# Antibody variants against a Bacteroidota DUF3846 protein

The target is a DUF3846 domain-containing protein from Bacteroidota, possibly a single domain of it. The site consists mostly of loops that mix aromatic and charged side chains, together with an arginine and a lysine on strands.

Target sequence: MRFDKVVIYDFEGGKDIGLTIIDDNGRLAKTVKKQFVLDKGVIEKLSKRLGEKTSYGGATAFCFDPHVGLVYYLNGKVVAHVSICLDCNRLKSSIVIPAQKQGKVGEGDEVYYIADGLSKSFRKFINTLLIKHQFSHQIKPGSSFD

Starting antibody Fv: VH: QVQLQESGPGLVKPSETLSLTCTVSGFSIRDGYWHWVRQAPGKGLEWLGVIDHKGNKFYNTPFTSRLTISVDTSKNQFSLKLSSVTAADTAVYYCARMNENNSTHWGQGTLVTVSS VL: EIVLTQSPDFQSVTPKEKVTITCRASQSVGYNLHWYQQKPDQSPKLLIKHASTLASGIPSRFSGSGSGTDFTLTINSLEAEDAATYYCQQSFLLPFTFGQGTKLEIK

Structure prediction before any mutation:
């Protein structure tokens, strides 16, 4: 996948709505509060972590209220986007992430995955970015996902 | 307006398979999480399992060996099969849509009696 | 599995009084706790979602509060039609679970 810019967004998905950072019409969420263009070194680490099996394997809550958006651009157009709900330990990506498919249950056409949440190490990596950029929704002390 | 309707036999013999279908109208089955819940007469609500349109599913632990939940996107339906039933499986069975952010809809329920 | 314990199991109350029903979770569910009302021979009806958000079409005399492990459903100025069984339900982790129910009768 080709891209020339990655932006991290602080936004409100909404506990009763669950908006992703980019909607079905390709529009950026109107709830964005902060945004930062990531430097090349951070992009390389982030993109590697997004594709690694060790970034996943966690349980998830059955909610989706994301506050962290990652958007990959090429010539000003969205080419991929990721929305992360740390409180629910869910990550939704516009492109399939094979490494996220963990905790296989069932066989054949009955297969599903119960461990597609973020790992503790990947949660920590994401939270480092949130602290650096003073985002409003960081990992809360005492979370069962840490 | 989303509507869910359970259908299937109201009487099932012990040791046989209970089979129900939920027909979804007013909404695409591709948009949501589809649940089965049951309630024995005079008792509380018991969650059985969930499926999405891709076939991703989760079954409540006591039922993992006997329960099958399936989806048929072409008919906008999802279904329940519970094998090796006993009188303990007599209940009103509800299908429901329960989404992460609270689109929640219930069928009217159908009583299934397990009896010789 | 997350166990939800409701209190009381049964309550007989006078119209126009305030009613409080509690739900305690065996572990934190955050805000992922919902309240349902069920009348005889009817499907459960969502009252409160995500601990405190009133569901569409539900009268303002119903309210919910709490987070983590301790939750409360409140009915201000009880009306006769509020006679029903009330359930809490968590959606934090699969399998979903319900409380045992609280039956509310009107004197």
């Amino acid at each position: 996948m080709r891209f020339d810019k990655v932006v991290i967004y602080d936004f409100e998905g909404g506990k009763d709505i669950g908006l992703t950072i980019i909607d079905d019409n390709g529009r950026l969420a109107k709830t964005v509060k902060k945004q930062f263009v990531l430097d090349k070194g951070v992009i390389e680490k982030l993109s590697k972590r997004l594709g690694e099996k060790t970034s996943y394997g966690g349980a998830t809550a059955f909610c989706f209220d994301p506050h962290v958006g990652l958007v990959y651009y090429l010539n000003g157009k969205v080419v991929a986007h990721v929305s992360i709900c740390l409180d629910c330990n869910r990550l939704k990506s516009s492109i399939v992430i094979p490494a996220q498919k963990q905790g296989k249950v069932g066989e054949g056409d009955e297969v599903y995955y119960i461990a597609d949440g973020l790992s503790k190490s990947f949660r920590k990596f994401i939270n480092t970015l949130l602290i650096k950029h003073q985002f409003s929704h960081q990992i809360k002390p005492g979370s069962s996902f840490d | 307006q989303v509507q869910l309707q359970e259908s299937g036999p109201g009487l099932v013999k012990p040791s046989e398979t209970l089979s129900l279908t939920c027909t979804v109208s007013g909404f695409s089955i591709r948009d949501g999480y589809w649940h089965w819940v049951r309630q024995a007469p005079g008792k509380g609500l018991e969650w059985l399992g969930v499926i999405d349109h891709k076939g991703n599913k989760f079954y409540n632990t006591p039922f993992t060996s006997r329960l099958t939940i399936s989806v048929d996107t072409s008919k906008n339906q999802f279904s329940l099969k519970l094998s090796s039933v006993t009188a303990a499986d007599t209940a009103v069975y509800y299908c429901a849509r329960m989404n992460e952010n609270n689109s929640t809809h219930w069928g009217q329920g159908t009583l299934v009696t397990v009896s010789s | 599995e997350i166990v939800l314990t409701q209190s009381p199991d049964f309550q007989s109350v006078t119209p126009k009084e305030k009613v409080t029903i509690t739900c305690r979770a065996s572990q934190s569910v955050g805000y992922n706790l919902h309240w349902y009302q069920q009348k005889p021979d009817q499907s459960p009806k969502l009252l409160i979602k995500h601990a405190s958000t009133l569901a569409s079409g539900i009268p303002s005399r119903f309210s919910g509060s709490g987070s983590g492990t301790d939750f409360t459903l409140t009915i201000n100025s009880l009306e006769a039609e509020d006679a029903a069984t009330y359930y809490c339900q968590q959606s934090f982790l699969l399998p979903f679970t319900f409380g045992q129910g609280t039956k509310l009768e009107i004197k």

Binder residues carry H: for the heavy chain or L: for the light chain, and target residues have no prefix. Numbering is sequential along each chain. All structures and outcomes here are computed predictions, untested by experiment.

In the starting design, H:Y33, L:S91 and L:F96 gather around the target's F62, while H:E100 forms salt bridges with R90 and K92. Each candidate is built on and ranked against the current lead, initially this design.

## 1. F to I at position H:58

H:F58, in CDR-H2, rests against Y112 and I114. Changing it to isoleucine is predicted to diminish binding. The candidate has no reliable pose, but a branched side chain may cover Y112 less well than a flat ring does.

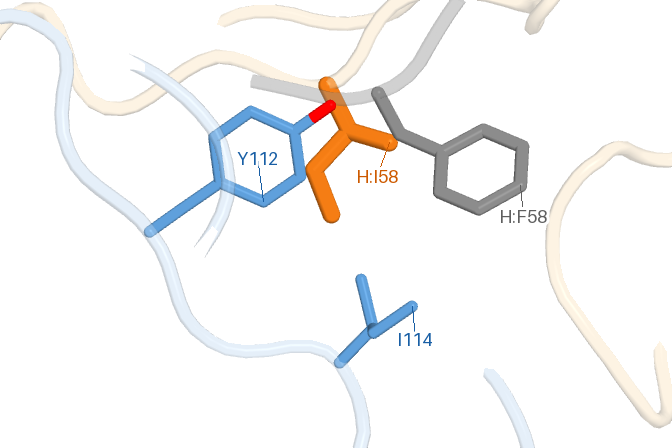
F to I at position H:58, with the old side chain gray, the new one orange and target residues Y112 and I114 blue. Dashes in these pictures mark polar contacts in a single prediction; the discussion ignores those that don't recur across predictions.

## 2. N to E at position H:101

In CDR-H3, H:N101 hydrogen-bonds to the K15 backbone and lies against K15, D16 and I17. Predicted binding diminishes with glutamate. Its placement is uncertain, though losing the amide donor and bringing negative charge near D16 are plausible costs.

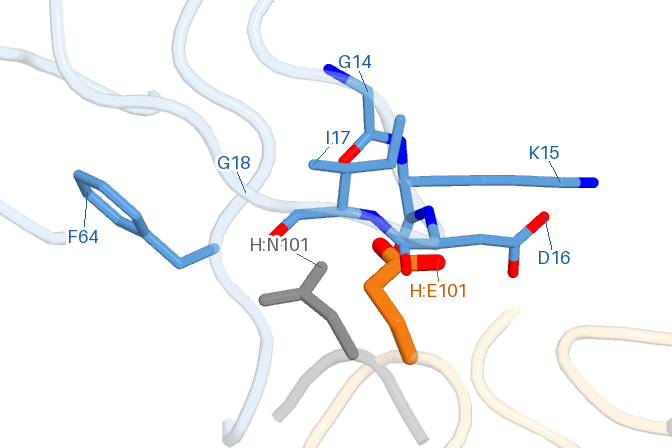
N to E at position H:101, overlaid on the lead's pose beside G14 through G18 and F64.

## 3. K to T at position H:57

H:K57, in CDR-H2, touches E110 and Y112, making a salt bridge to the former and a backbone hydrogen bond to the latter. Threonine is expected to diminish binding. No dependable pose emerges, but a short, neutral residue cannot supply this lead's salt bridge, which may explain the loss.

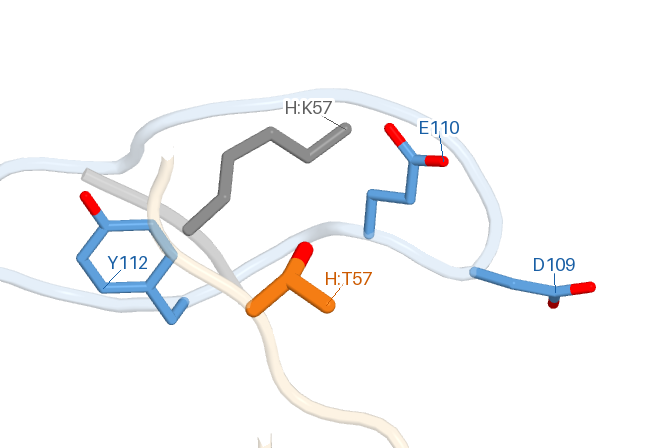
K to T at position H:57, shown with D109, E110 and Y112.

## 4. G to I at position L:30

L:G30, in CDR-L1, has no consistent contact with the target. Isoleucine is predicted to boost binding, and this candidate becomes the current lead. The new side chain reaches D87, probably adding packing surface where glycine offers none.

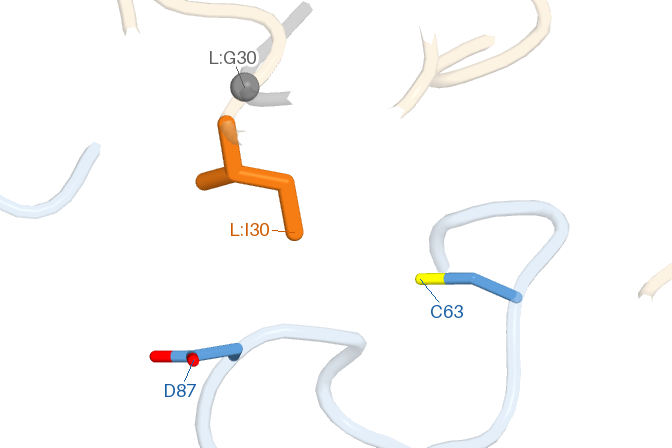
G to I at position L:30, shown with C63 and D87.

## 5. N to S at position H:56

H:N56, in CDR-H2, leans on Y112. With serine, predicted binding is essentially unchanged, and the current lead keeps asparagine. Serine also meets Y112, suggesting that this contact does not need the amide.

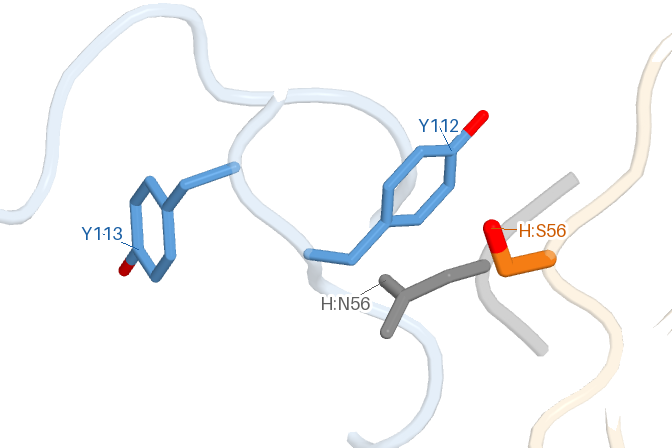
N to S at position H:56, shown with Y112 and Y113.

## 6. H to Y at position L:50

L:H50, in CDR-L2, sits against K15 and hydrogen-bonds with both K15 and D16. The change is predicted to diminish binding sharply. Tyrosine cannot be placed with confidence; its longer side chain may not fit the polar contacts that histidine makes.

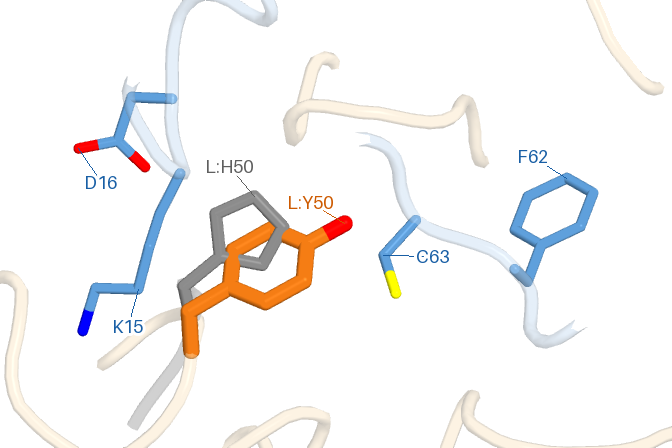
H to Y at position L:50, shown with K15, D16, F62 and C63.

## 7. F to N at position L:96

L:F96, in CDR-L3, presses against F62. Asparagine diminishes modelled binding. It makes no lasting target contact, so the likely cost is the loss of ring-to-ring packing.

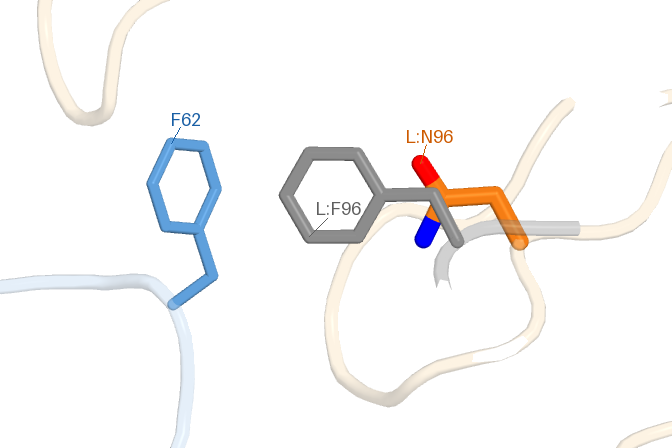
F to N at position L:96, shown with F62.

## 8. T to E at position L:53

In the current lead, L:T53 of CDR-L2 touches D16 and hydrogen-bonds to it and to K15. Binding is predicted to diminish with glutamate. The new contacts are unresolved, but repulsion from D16 could outweigh any attraction to K15.

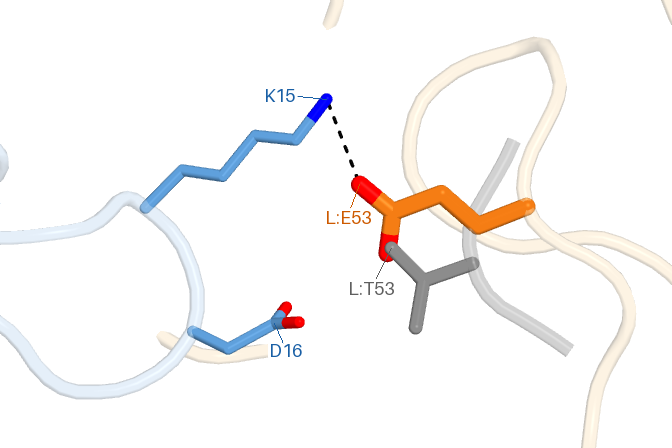
T to E at position L:53, shown with K15 and D16.

## 9. N to P at position H:101

H:N101 now hydrogen-bonds to the backbones of K15 and F64 while touching D16 and I17. Proline greatly diminishes predicted binding. There is no trustworthy pose to inspect, but proline cannot donate hydrogen bonds and may also distort CDR-H3.

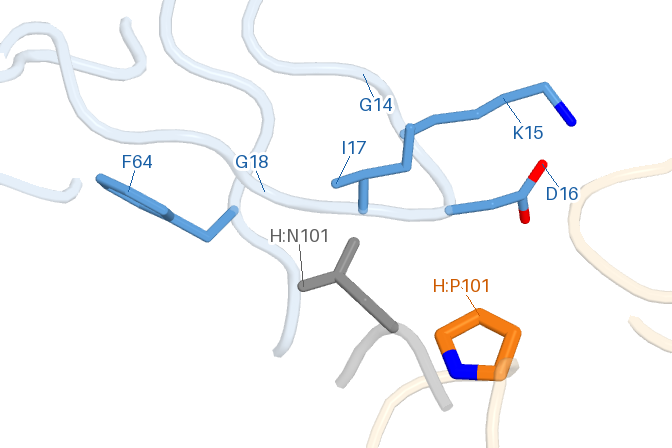
N to P at position H:101, overlaid on the lead's pose beside G14 through G18 and F64.

## 10. N to E at position H:101

This change returns on the lead carrying L:I30, where H:N101 links the K15 and F64 backbones. Here it is predicted to diminish binding severely. The pose is again uncertain. Neither the glutamate nor the proline side chain can donate a hydrogen bond to a backbone carbonyl, which suggests that this is asparagine's role.

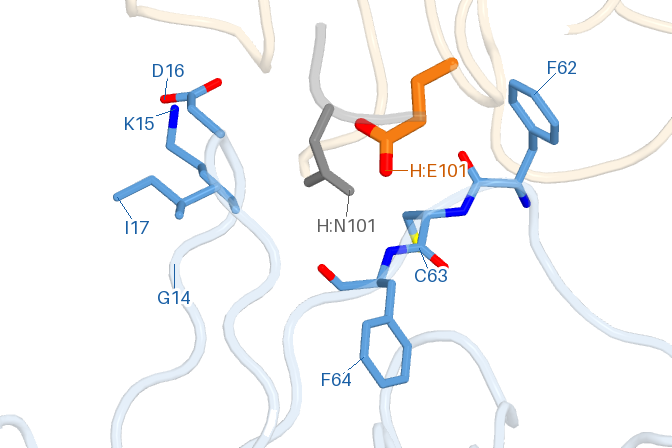
N to E at position H:101, overlaid on the lead's pose beside G14 through I17 and F62 through F64.

## 11. S to D at position L:91

L:S91, in CDR-L3, only grazes F62 in the current lead. Aspartate is expected to diminish binding. Its contacts cannot be assigned, though burying a charge beside a nonpolar ring is a possible penalty.

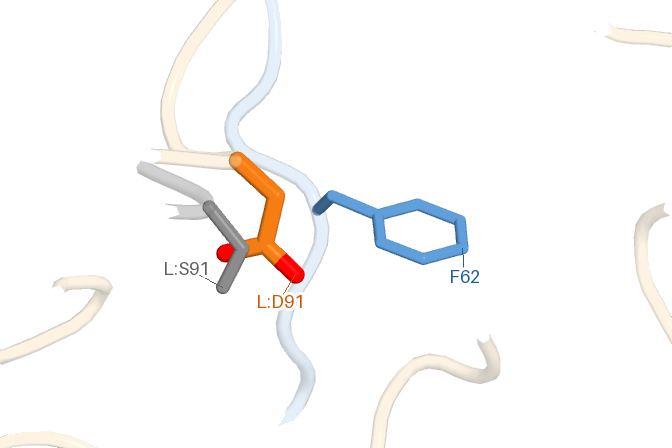
S to D at position L:91, shown with F62.

## 12. N to W at position L:32

L:N32, in CDR-L1, contacts C63 and hydrogen-bonds to the F62 backbone. Tryptophan is predicted to boost binding strongly and joins L:I30 in the current lead.

The indole spans C63 and D65, and this broader coverage probably contributes to the gain. Elsewhere, L:F92 reaches C63, L:H50 settles against D16, and framework residue L:K49 forms a salt bridge with D16. Hydrogen bonds from L:H50 to K15 and from L:T53 to D16 disappear.

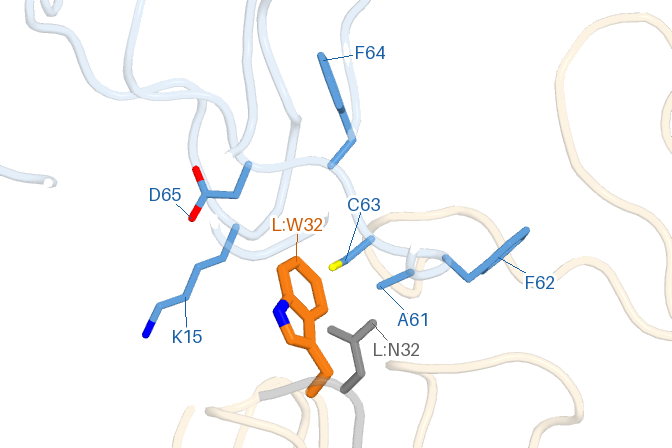
N to W at position L:32, shown with K15 and A61 through D65.

## 13. L to Y at position L:94

L:L94, in CDR-L3, lies against F62. Modelled binding diminishes steeply with tyrosine. The ring still meets F62, and L:H50 and L:S52 gain hydrogen bonds to K15, but the salt bridges from H:E100 to K92 and from L:K49 to D16 are lost. The extra bulk may shift the antibody on the site.

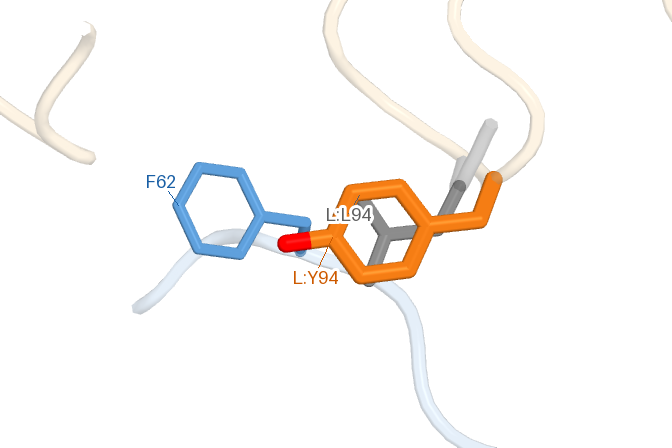
L to Y at position L:94, shown with F62.

## 14. K to T at position H:57

In the current lead, H:K57 merely brushes Y112. Threonine leaves predicted binding about the same and is not carried forward. It makes similarly faint contact with Y112. Unlike in candidate 3, there is no E110 salt bridge to lose, which probably accounts for the difference.

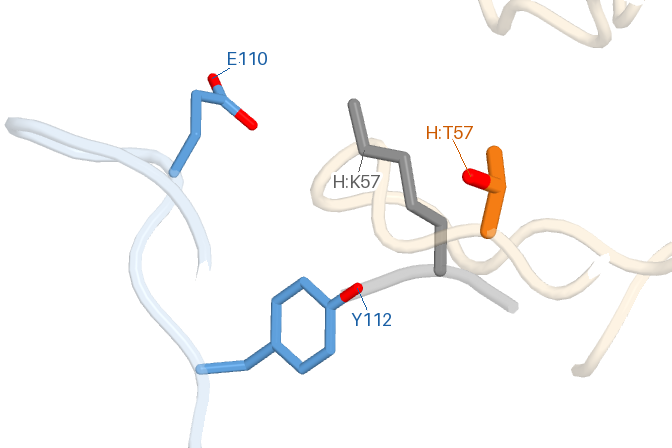
K to T at position H:57, shown with E110 and Y112.

## 15. W to H at position L:32

L:W32 covers C63 and D65. Changing it to histidine is predicted to diminish binding. The smaller ring retains only C63, L:L94 leaves F62, and the salt bridges from H:E100 to K92 and from L:K49 to D16 drop away. Like asparagine, histidine seems too small to fill this patch.

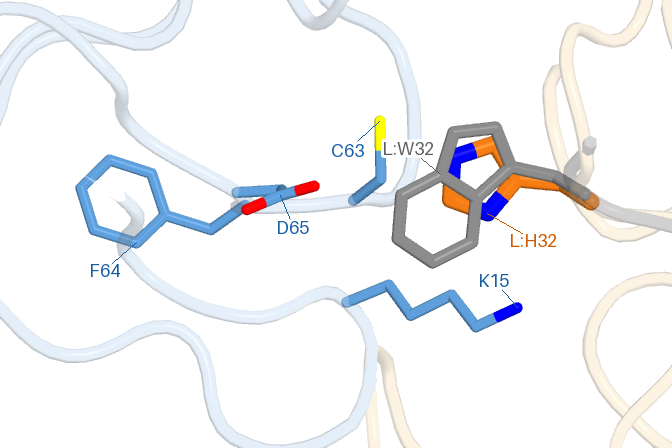
W to H at position L:32, shown with K15, C63, F64 and D65.

## 16. M to S at position H:98

H:M98, in CDR-H3, makes only glancing contact with F62. Serine gives a large boost in predicted binding, making this candidate the current lead.

Serine's own contact with F62 is just as faint and does not explain the gain. However, H:N99 and H:N102 acquire hydrogen bonds to the D16 backbone, and L:H50 trades its hydrogen bond to D16 for one to the K15 backbone. A small polar residue may let CDR-H3 adopt a better-fitting shape.

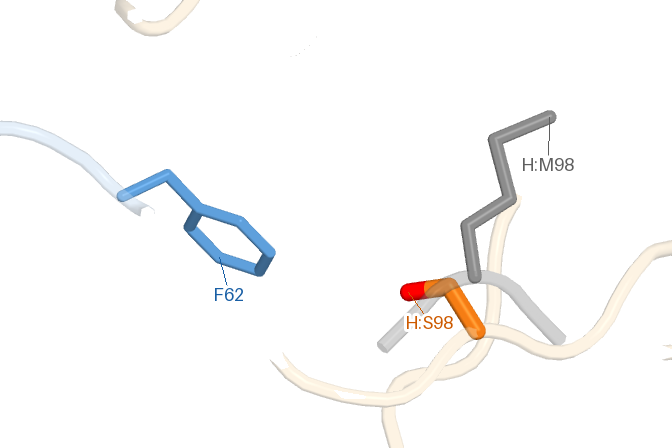
M to S at position H:98, shown with F62.

## 17. S to A at position H:98

H:S98 hardly reaches F62. Alanine, which lacks the hydroxyl, is predicted to diminish binding greatly. It has no stable target contact, and H:N102 loses its hydrogen bond to the D16 backbone. Small size alone appears insufficient; the hydroxyl may help organize the loop.

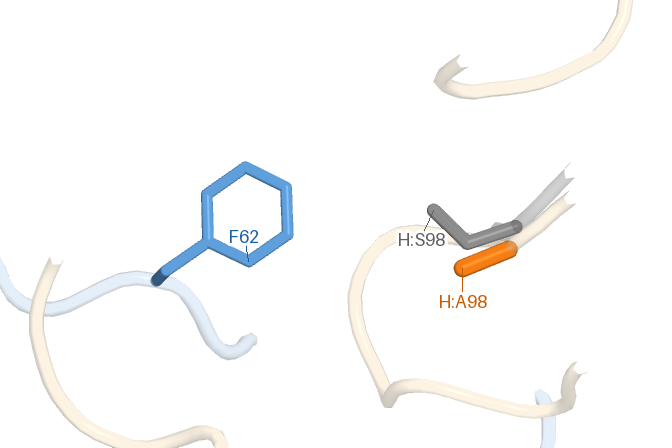
S to A at position H:98, shown with F62.

## The overall lead and what the target favors

Candidate 16 ranks highest, combining G to I at position L:30, N to W at position L:32 and M to S at position H:98. Together these changes are predicted to boost binding greatly over the start, and the interface is modelled with confidence.

Final sequence: VH: QVQLQESGPGLVKPSETLSLTCTVSGFSIRDGYWHWVRQAPGKGLEWLGVIDHKGNKFYNTPFTSRLTISVDTSKNQFSLKLSSVTAADTAVYYCARSNENNSTHWGQGTLVTVSS VL: EIVLTQSPDFQSVTPKEKVTITCRASQSVIYWLHWYQQKPDQSPKLLIKHASTLASGIPSRFSGSGSGTDFTLTINSLEAEDAATYYCQQSFLLPFTFGQGTKLEIK

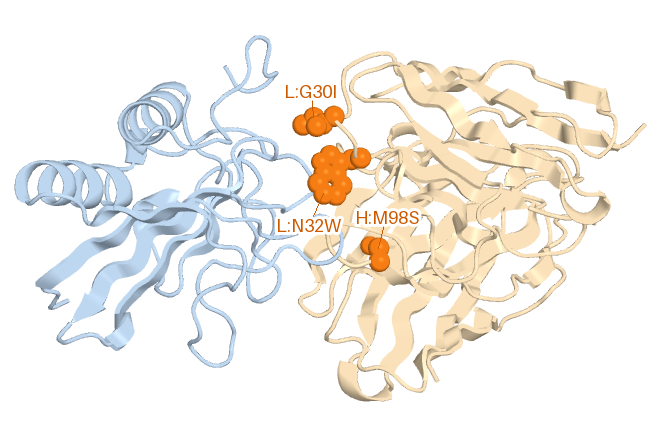
The whole final complex, with the target pale blue, the binder pale orange and the side chains that differ from the start as orange spheres.

Along the target's A61 to D65 loop, the predictions favor well-fitted hydrophobic side chains: a broad indole at L:32, phenylalanine at L:96 and leucine at L:94, with isoleucine at L:30 extending the contact to D87. H:Y33 and L:F92 also pack on this loop, and H:E100 pairs with R90 and K92, although no candidate varies these positions.

Around G14 to D16, they favor hydrogen-bond donors, especially asparagine at H:101 and histidine at L:50, accompanied by H:N99, H:N102 and the positive charge of L:K49. Serine at H:98 appears to support this network indirectly. Near Y112, phenylalanine is preferred to isoleucine at H:58 in the starting design, H:56 tolerates serine, and lysine at H:57 seems to matter only when it reaches E110.

The predictions argue against acidic residues at H:101, L:53 and L:91, proline at H:101, tyrosine at L:50 or L:94, smaller polar residues at L:32 or L:96, and alanine or methionine at H:98.